Target, an XRE family transcriptional regulator from Rhodobacterales: MASKNSETSAHDHRTAFGDRVQQLRKSQNLTLLQVSQASGLAVSTISKIENSHLSPTYDVMLKLSAGLGTELVSLLENSPTLAPKPASSGRLAVSRAGELSKFDAGPYTYEPIATQLKNTLIDATFVTVTARDVTEFEDPIRHAGEELVVVISGAVELHSDLYEPIRLNAGDSVYYDAGMAHAYISVSKEDARILNIVSGASMKGLLNAE

Starting minibinder: MRYSKRTEEVLDSLEREIDAVEDEDDANVVLKIIKFPMYHLMPRSAAEEVFDRLEEVMERLGIDFDELNAPRGR

The predicted pose of the binder on its target:
Amino acid sequence: MASKNSETSAHDHRTAFGDRVQQLRKSQNLTLLQVSQASGLAVSTISKIENSHLSPTYDVMLKLSAGLGTELVSLLENSPTLAPKPASSGRLAVSRAGELSKFDAGPYTYEPIATQLKNTLIDATFVTVTARDVTEFEDPIRHAGEELVVVISGAVELHSDLYEPIRLNAGDSVYYDAGMAHAYISVSKEDARILNIVSGASMKGLLNAE
Amino acid sequence: MRYSKRTEEVLDSLEREIDAVEDEDDANVVLKIIKFPMYHLMPRSAAEEVFDRLEEVMERLGIDFDELNAPRGR
Repeated sequence: MASKNSETSAHDHRTAFGDRVQQLRKSQNLTLLQVSQASGLAVSTISKIENSHLSPTYDVMLKLSAGLGTELVSLLENSPTLAPKPASSGRLAVSRAGELSKFDAGPYTYEPIATQLKNTLIDATFVTVTARDVTEFEDPIRHAGEELVVVISGAVELHSDLYEPIRLNAGDSVYYDAGMAHAYISVSKEDARILNIVSGASMKGLLNAE
Repeated sequence: MRYSKRTEEVLDSLEREIDAVEDEDDANVVLKIIKFPMYHLMPRSAAEEVFDRLEEVMERLGIDFDELNAPRGR
């Protein structure tokens, strides 16, 4: 780690790592003594790290993460000056055709993607559009975020509260602010299959919207 | 009747998935499944019932709903 230190990190007196340690400790309602007892580090060592008066070694960072009950990668998040400089978190999930769980919700059958990952920024699913008429949809639904839809096979018609219906054929895509009410029906002989991608939506916002 | 027959059937199906949750990995899978019907198909009150049930199950299992539901780095 010392051989990988960034010159930029050497110029900052206070580091994001120390702030992150303090943030995580306080969010768990833990005292310095409690973290000391769980990590084996002295109270003064933890205090100096939180206030950026001591730069921790890799071994000390491991002891801190253990004492905070978290993975080291979570502790290093947003601390580029002290972290080993990985290009990414290393998160990867493969979703194999034919192995996705299906959920039949009536007008749509969903096959969500990357369900083994937690806290993803993107929600994505394949959708088989079994609906053939907009009357199969009960209430207009809208939510925060934006959606990208790509037609994989067949053809759909997008119905909304703002635009005339839009036909989309295989290979076509559409992007919209999800605050627009939206519903798809299949207009091809076979039920169409689409890829639906949502980002910026919040289930908390969905529950708390008034 | 509170909802259409189709909405009641979807609710029953989601409730069975929720009731089968045994740990955080199960809860995460179910959370990712239920998001899409809620984005596209369900009245708000039905969506609230689904989330209330999931949150109750997660609470009994010691799983923090808000932490699991939050996107990383947001």

All structures and binding outcomes here are predictions drawn from a modelled interface, not measurements.

## Step 1: K35A/R72E

K35A/R72E was predicted to impair binding, so the starting design remained the template. Binder K35 had formed a salt bridge with target D123, while binder R72 lay near the like-charged target R91. The variant could not be placed reliably, so any relief of that repulsion went unseen.

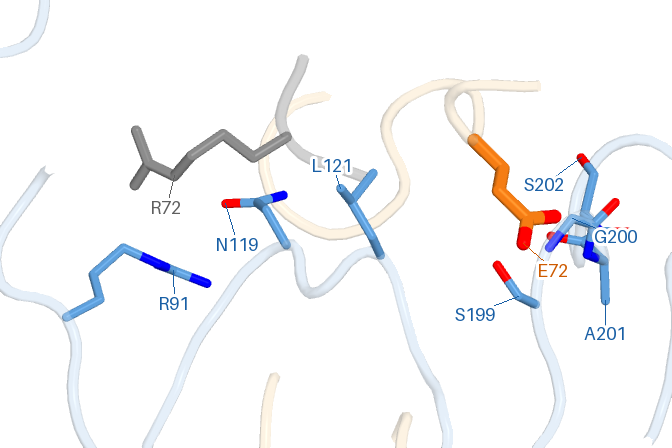
R72E overlaid on the earlier pose near target R91 and N119, with the old side chain gray, the new one orange and target residues blue. The close-ups each come from a single predicted structure, whose polar contacts are dashed; some don't hold up in repeat predictions, and the text doesn't count them.

## Step 2: F36Q/A70E

F36Q/A70E left predicted affinity about level and was not kept. In binder helix 2, glutamine retained the phenylalanine's contacts with target Y110 and T125 but lost P112, D123 and A124. Binder residue 70 still hydrogen-bonded to target N119 through its backbone, which needs no particular side chain.

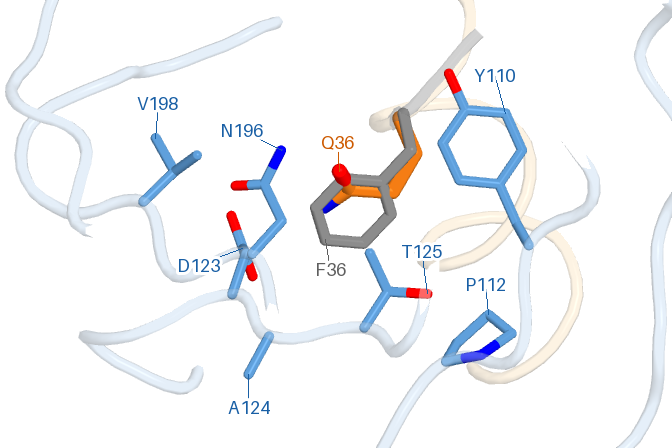
F36Q beside target Y110, P112 and T125.

## Step 3: R6H/N69D

With R6H/N69D, the modelled interface improved, giving a new template. In the binder's tail, D69 gained hydrogen bonds to the backbone of target M203 and K204. These begin a helix, where exposed amides suit a carboxylate. That may explain the gain, although binder H6, which kept target G106 but lost P107, arrived simultaneously.

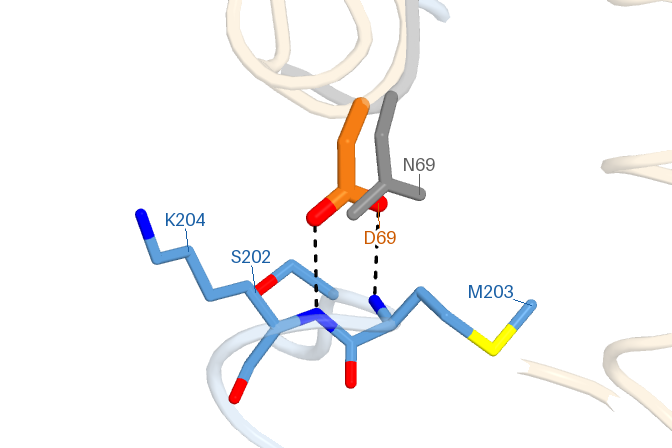
N69D beside target S202, M203 and K204.

## Step 4: M42H/R72E

Predicted affinity fell sharply with M42H/R72E, and the pair was dropped. Binder H42, in a loop, gained a hydrogen bond to target D139. Binder residue 72 exchanged its backbone bond with target N119 for a bond to S202. Backbone bonds from binder S4 and I33 also vanished, perhaps outweighing the additions.

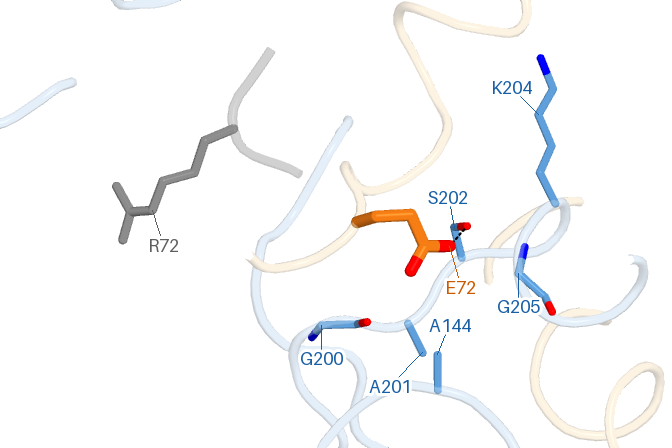
R72E near target S202, with the old binder overlaid on the new pose.

## Step 5: Y3R/R44P

Y3R/R44P ranked about the same, and the template stood. Binder position 3 contributed little contact in either form. In helix 3, proline removed binder R44's salt bridge to target E210 and hydrogen bond to target L207, suggesting that these were dispensable.

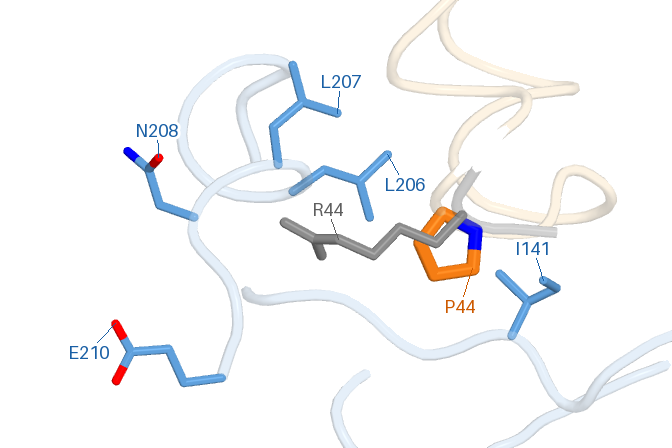
R44P near target L207 and E210.

## Step 6: E24V/E48I

E24V/E48I was computed to be roughly neutral and was not adopted. Binder V24 still rested against target K118 but could not form glutamate's salt bridge. Binder residue 48 only grazed target L207 before and after, so the added hydrophobicity found no new partner.

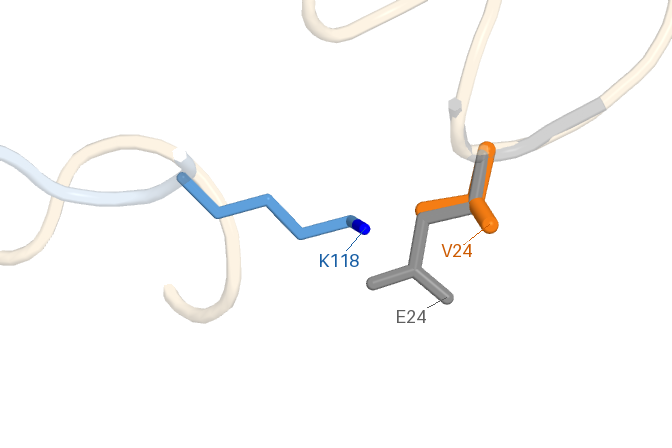
E24V beside target K118.

## Step 7: M42I/R44A

M42I/R44A ranked lower and was discarded. Binder residue 42 stayed at the fringe of target D139 and I141, while A44 lost the arginine's bonds to target L207 and E210. Proline had shed those bonds without evident cost, so the contacts did not explain this decline.

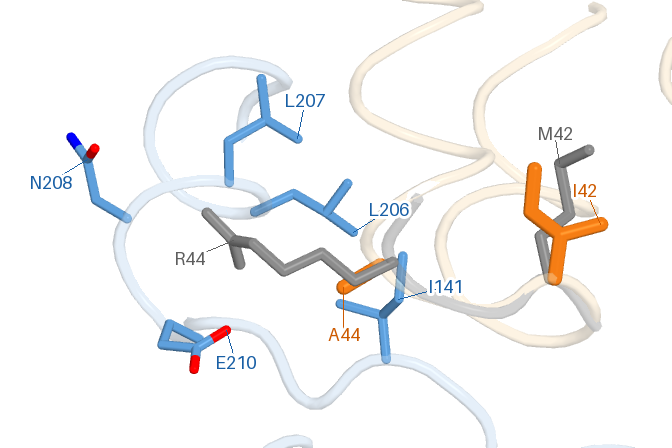
R44A and M42I near target I141, L207 and E210.

## Step 8: I34R/Y39H

I34R/Y39H was computed to be strongly unfavorable and was rejected. From helix 2, binder I34 had touched target M203, and binder Y39 had nestled among target H143, V198, A201 and L206. Both replacements were more polar, plausibly a poor match for this largely hydrophobic patch, but no dependable pose emerged.

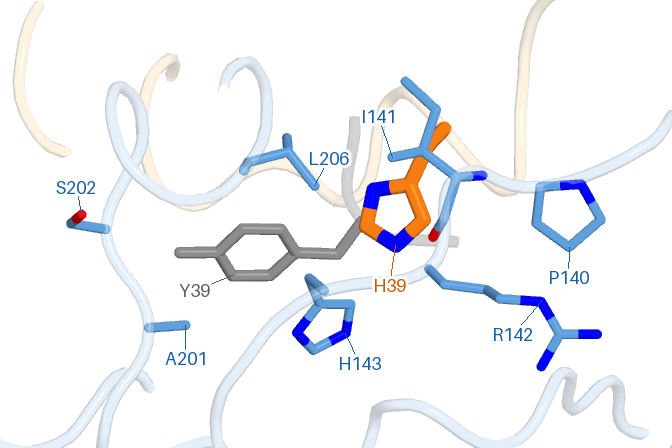
Y39H overlaid on the earlier pose near target H143, A201 and L206.

## Step 9: K32A/G73Y

The modelled interface deteriorated with K32A/G73Y, leaving the template unchanged. Binder A32 kept contact with target T115 but lost the lysine's hydrogen bond to T120 and salt bridge to D123. Binder Y73 reached target L121 from the tail, apparently too little to compensate.

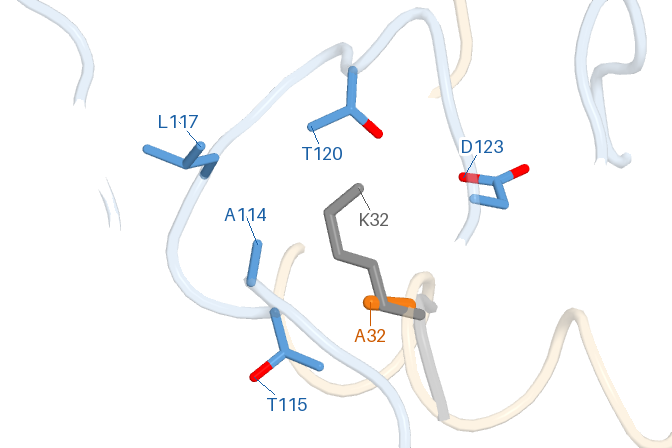
K32A beside target T115, T120 and D123.

## Step 10: Y39H/P43N

Y39H/P43N was predicted to impair binding and was set aside. Binder H39 kept most of the tyrosine's neighbours but lost target A201, and loop residue 43 lost target E138. This second decline involving Y39H suggested a preference for the larger ring, though neither step isolated it.

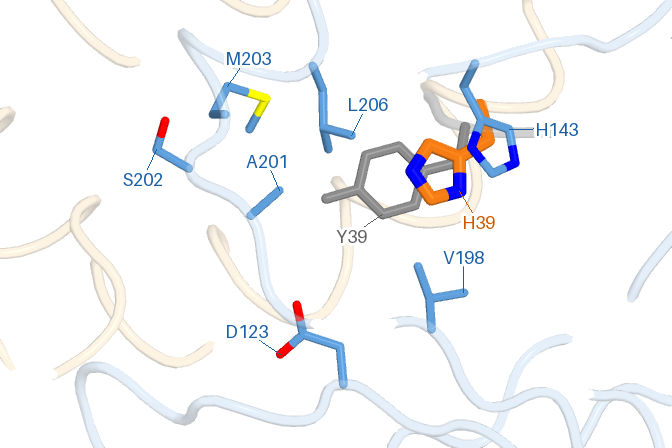
Y39H among target H143, V198, A201 and L206.

## Step 11: E67P/R72E

Predicted affinity fell with E67P/R72E, which was not retained. Both binder tail positions lost their backbone hydrogen bonds to target N119. Proline's rigidity or the charge reversal may have redirected the tail.

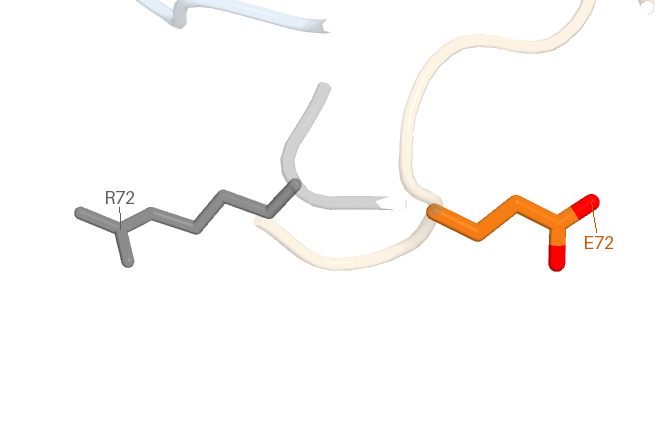
R72E with the old binder overlaid on the new pose and no target residue close enough to draw.

## Step 12: A47Q/L68Y

A47Q/L68Y ranked far lower, and the template stayed. Binder residue 47 remained peripheral. Binder Y68 still leaned on target K118 but lost the backbone bond to N119, and binder E24's salt bridge to K118 disappeared. The bulkier ring may have disturbed the fit around this target loop.

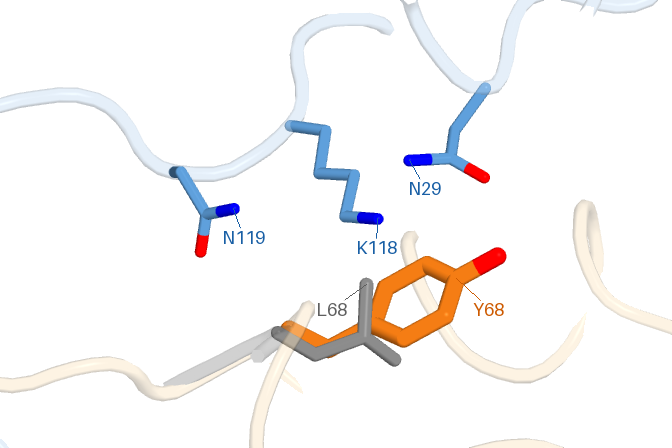
L68Y beside target K118 and N119.

## Step 13: V10L/F36D

V10L/F36D was computed to be unfavorable and was dropped. Binder L10 added contact with target F103. Binder F36 had covered target Y108, Y110, T125, V127 and N196, whereas aspartate reached only Y110, with a hydrogen bond. Since glutamine had been tolerated on the earlier template, charge against these strands was a plausible culprit.

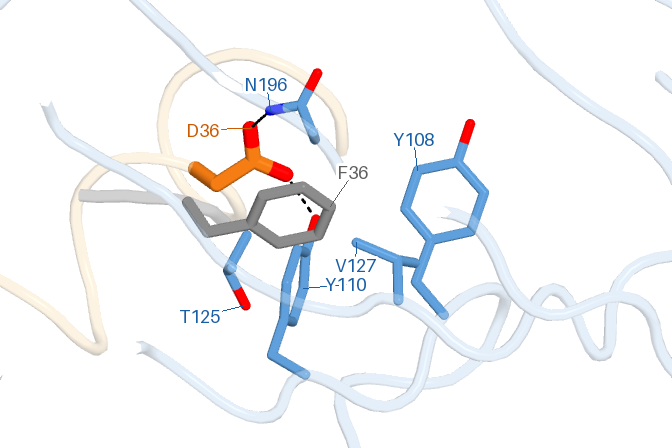
F36D near target Y108, Y110, T125 and V127.

## Step 14: I33Y/E48R

Predicted affinity rose with I33Y/E48R, which became the template. Binder Y33 kept contact with target F103, extended to P112 and hydrogen-bonded to S101, as suits a ring tipped with a hydroxyl. Binder R48 settled against target L207, which glutamate had only skimmed. Either mutation could have supplied the gain.

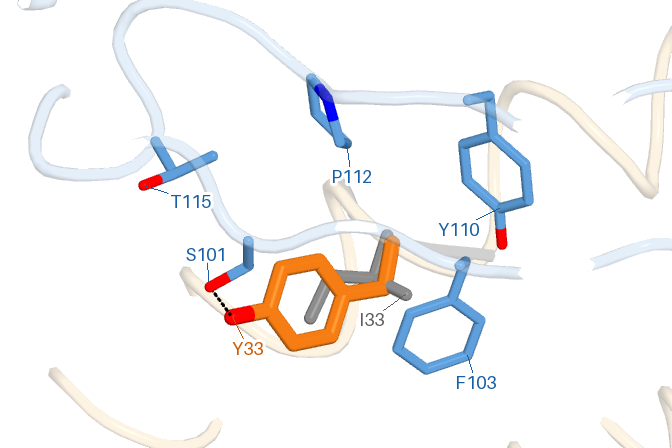
I33Y beside target S101, F103 and P112.

## Step 15: H6F/E17F

With H6F/E17F, the modelled interface deteriorated, and neither mutation was kept. In helix 1, binder F6 left target G106 and reached Y108 and F137, while residue 17 touched target F103 as before. Binder S4 and Y33 lost hydrogen bonds to target E138 and S101, respectively, possibly the price of accommodating the new rings.

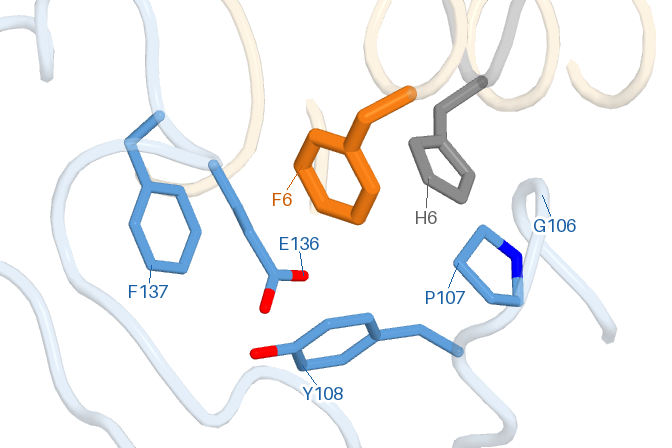
H6F near target G106, P107, Y108 and F137.

## Step 16: L31P/F51V

L31P/F51V was predicted to impair binding severely and was discarded. Both binder positions still touched target M203, but the smaller V51 lost target K204. Proline probably distorted helix 2, consistent with binder E24 losing target K118 and binder N28 losing its bond to target T115.

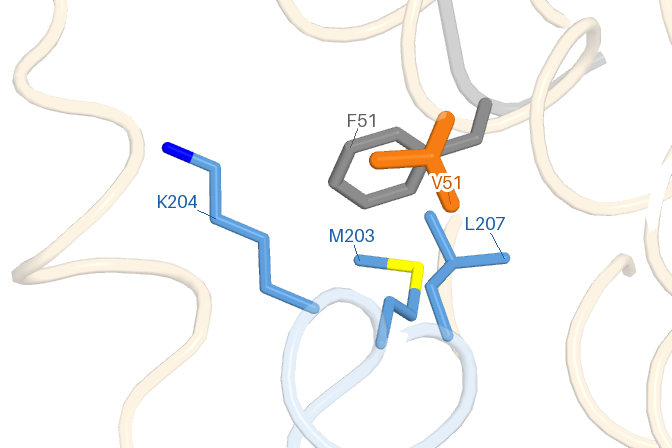
F51V beside target M203, K204 and L207.

## Step 17: V10I/M38A

V10I/M38A ranked higher and was carried forward. Binder I10, one carbon larger than valine, kept target A105 and added F103 and Y110. Binder A38 retained target M203 but gave up L206. Fuller packing against the aromatic rings may have helped, though the two mutations were not separated.

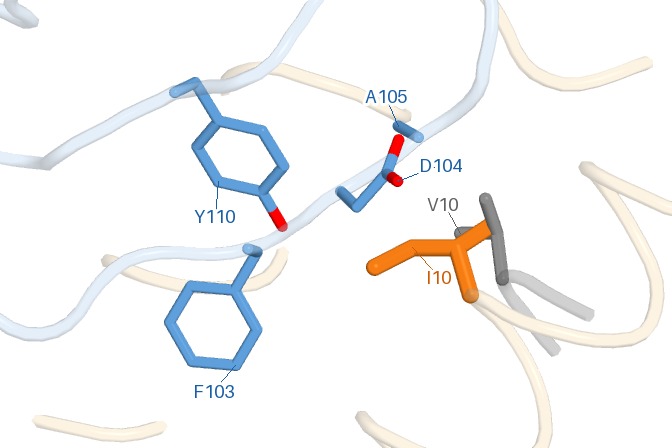
V10I beside target F103, A105 and Y110.

## The final design

The best design combined R6H/V10I/I33Y/M38A/E48R/N69D and ranked far higher than the start, with a confidently predicted interface.

Final sequence: MRYSKHTEEILDSLEREIDAVEDEDDANVVLKYIKFPAYHLMPRSAAREVFDRLEEVMERLGIDFDELDAPRGR

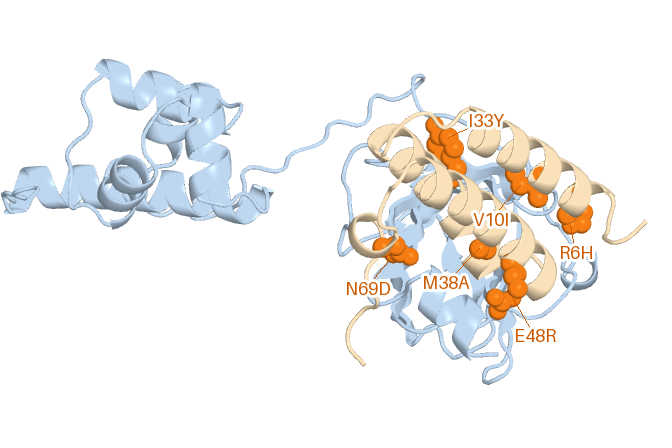
The final complex, with the target pale blue, the binder pale orange and side chains that differ from the start as orange spheres.

## What this target wants

The predictions favored an interface carried by binder helix 2, with aromatics at three sites: Y33 against target S101 and F103, F36 on the strands around target Y110, and Y39 among target H143, V198 and L206. Binder lysines 32 and 35 supplied polar links to target T120 and D123.

Around that core, the favored binder placed a branched hydrophobic residue at 10 beside target F103, F51 and R48 against target L207, and aspartate at 69 where target M203 begins a helix. Its tail held target N119 largely through backbone bonds. Alanine sufficed at binder position 38, and the salt bridges from 24 and 44 appeared optional.

Because mutations came in pairs, individual preferences remain inferences. On the binder, the predictions argued against proline within helix 2, charge at 34 or 36, histidine at 39, removal of lysine 32 or 35, and tail changes that gave up backbone bonds to target N119.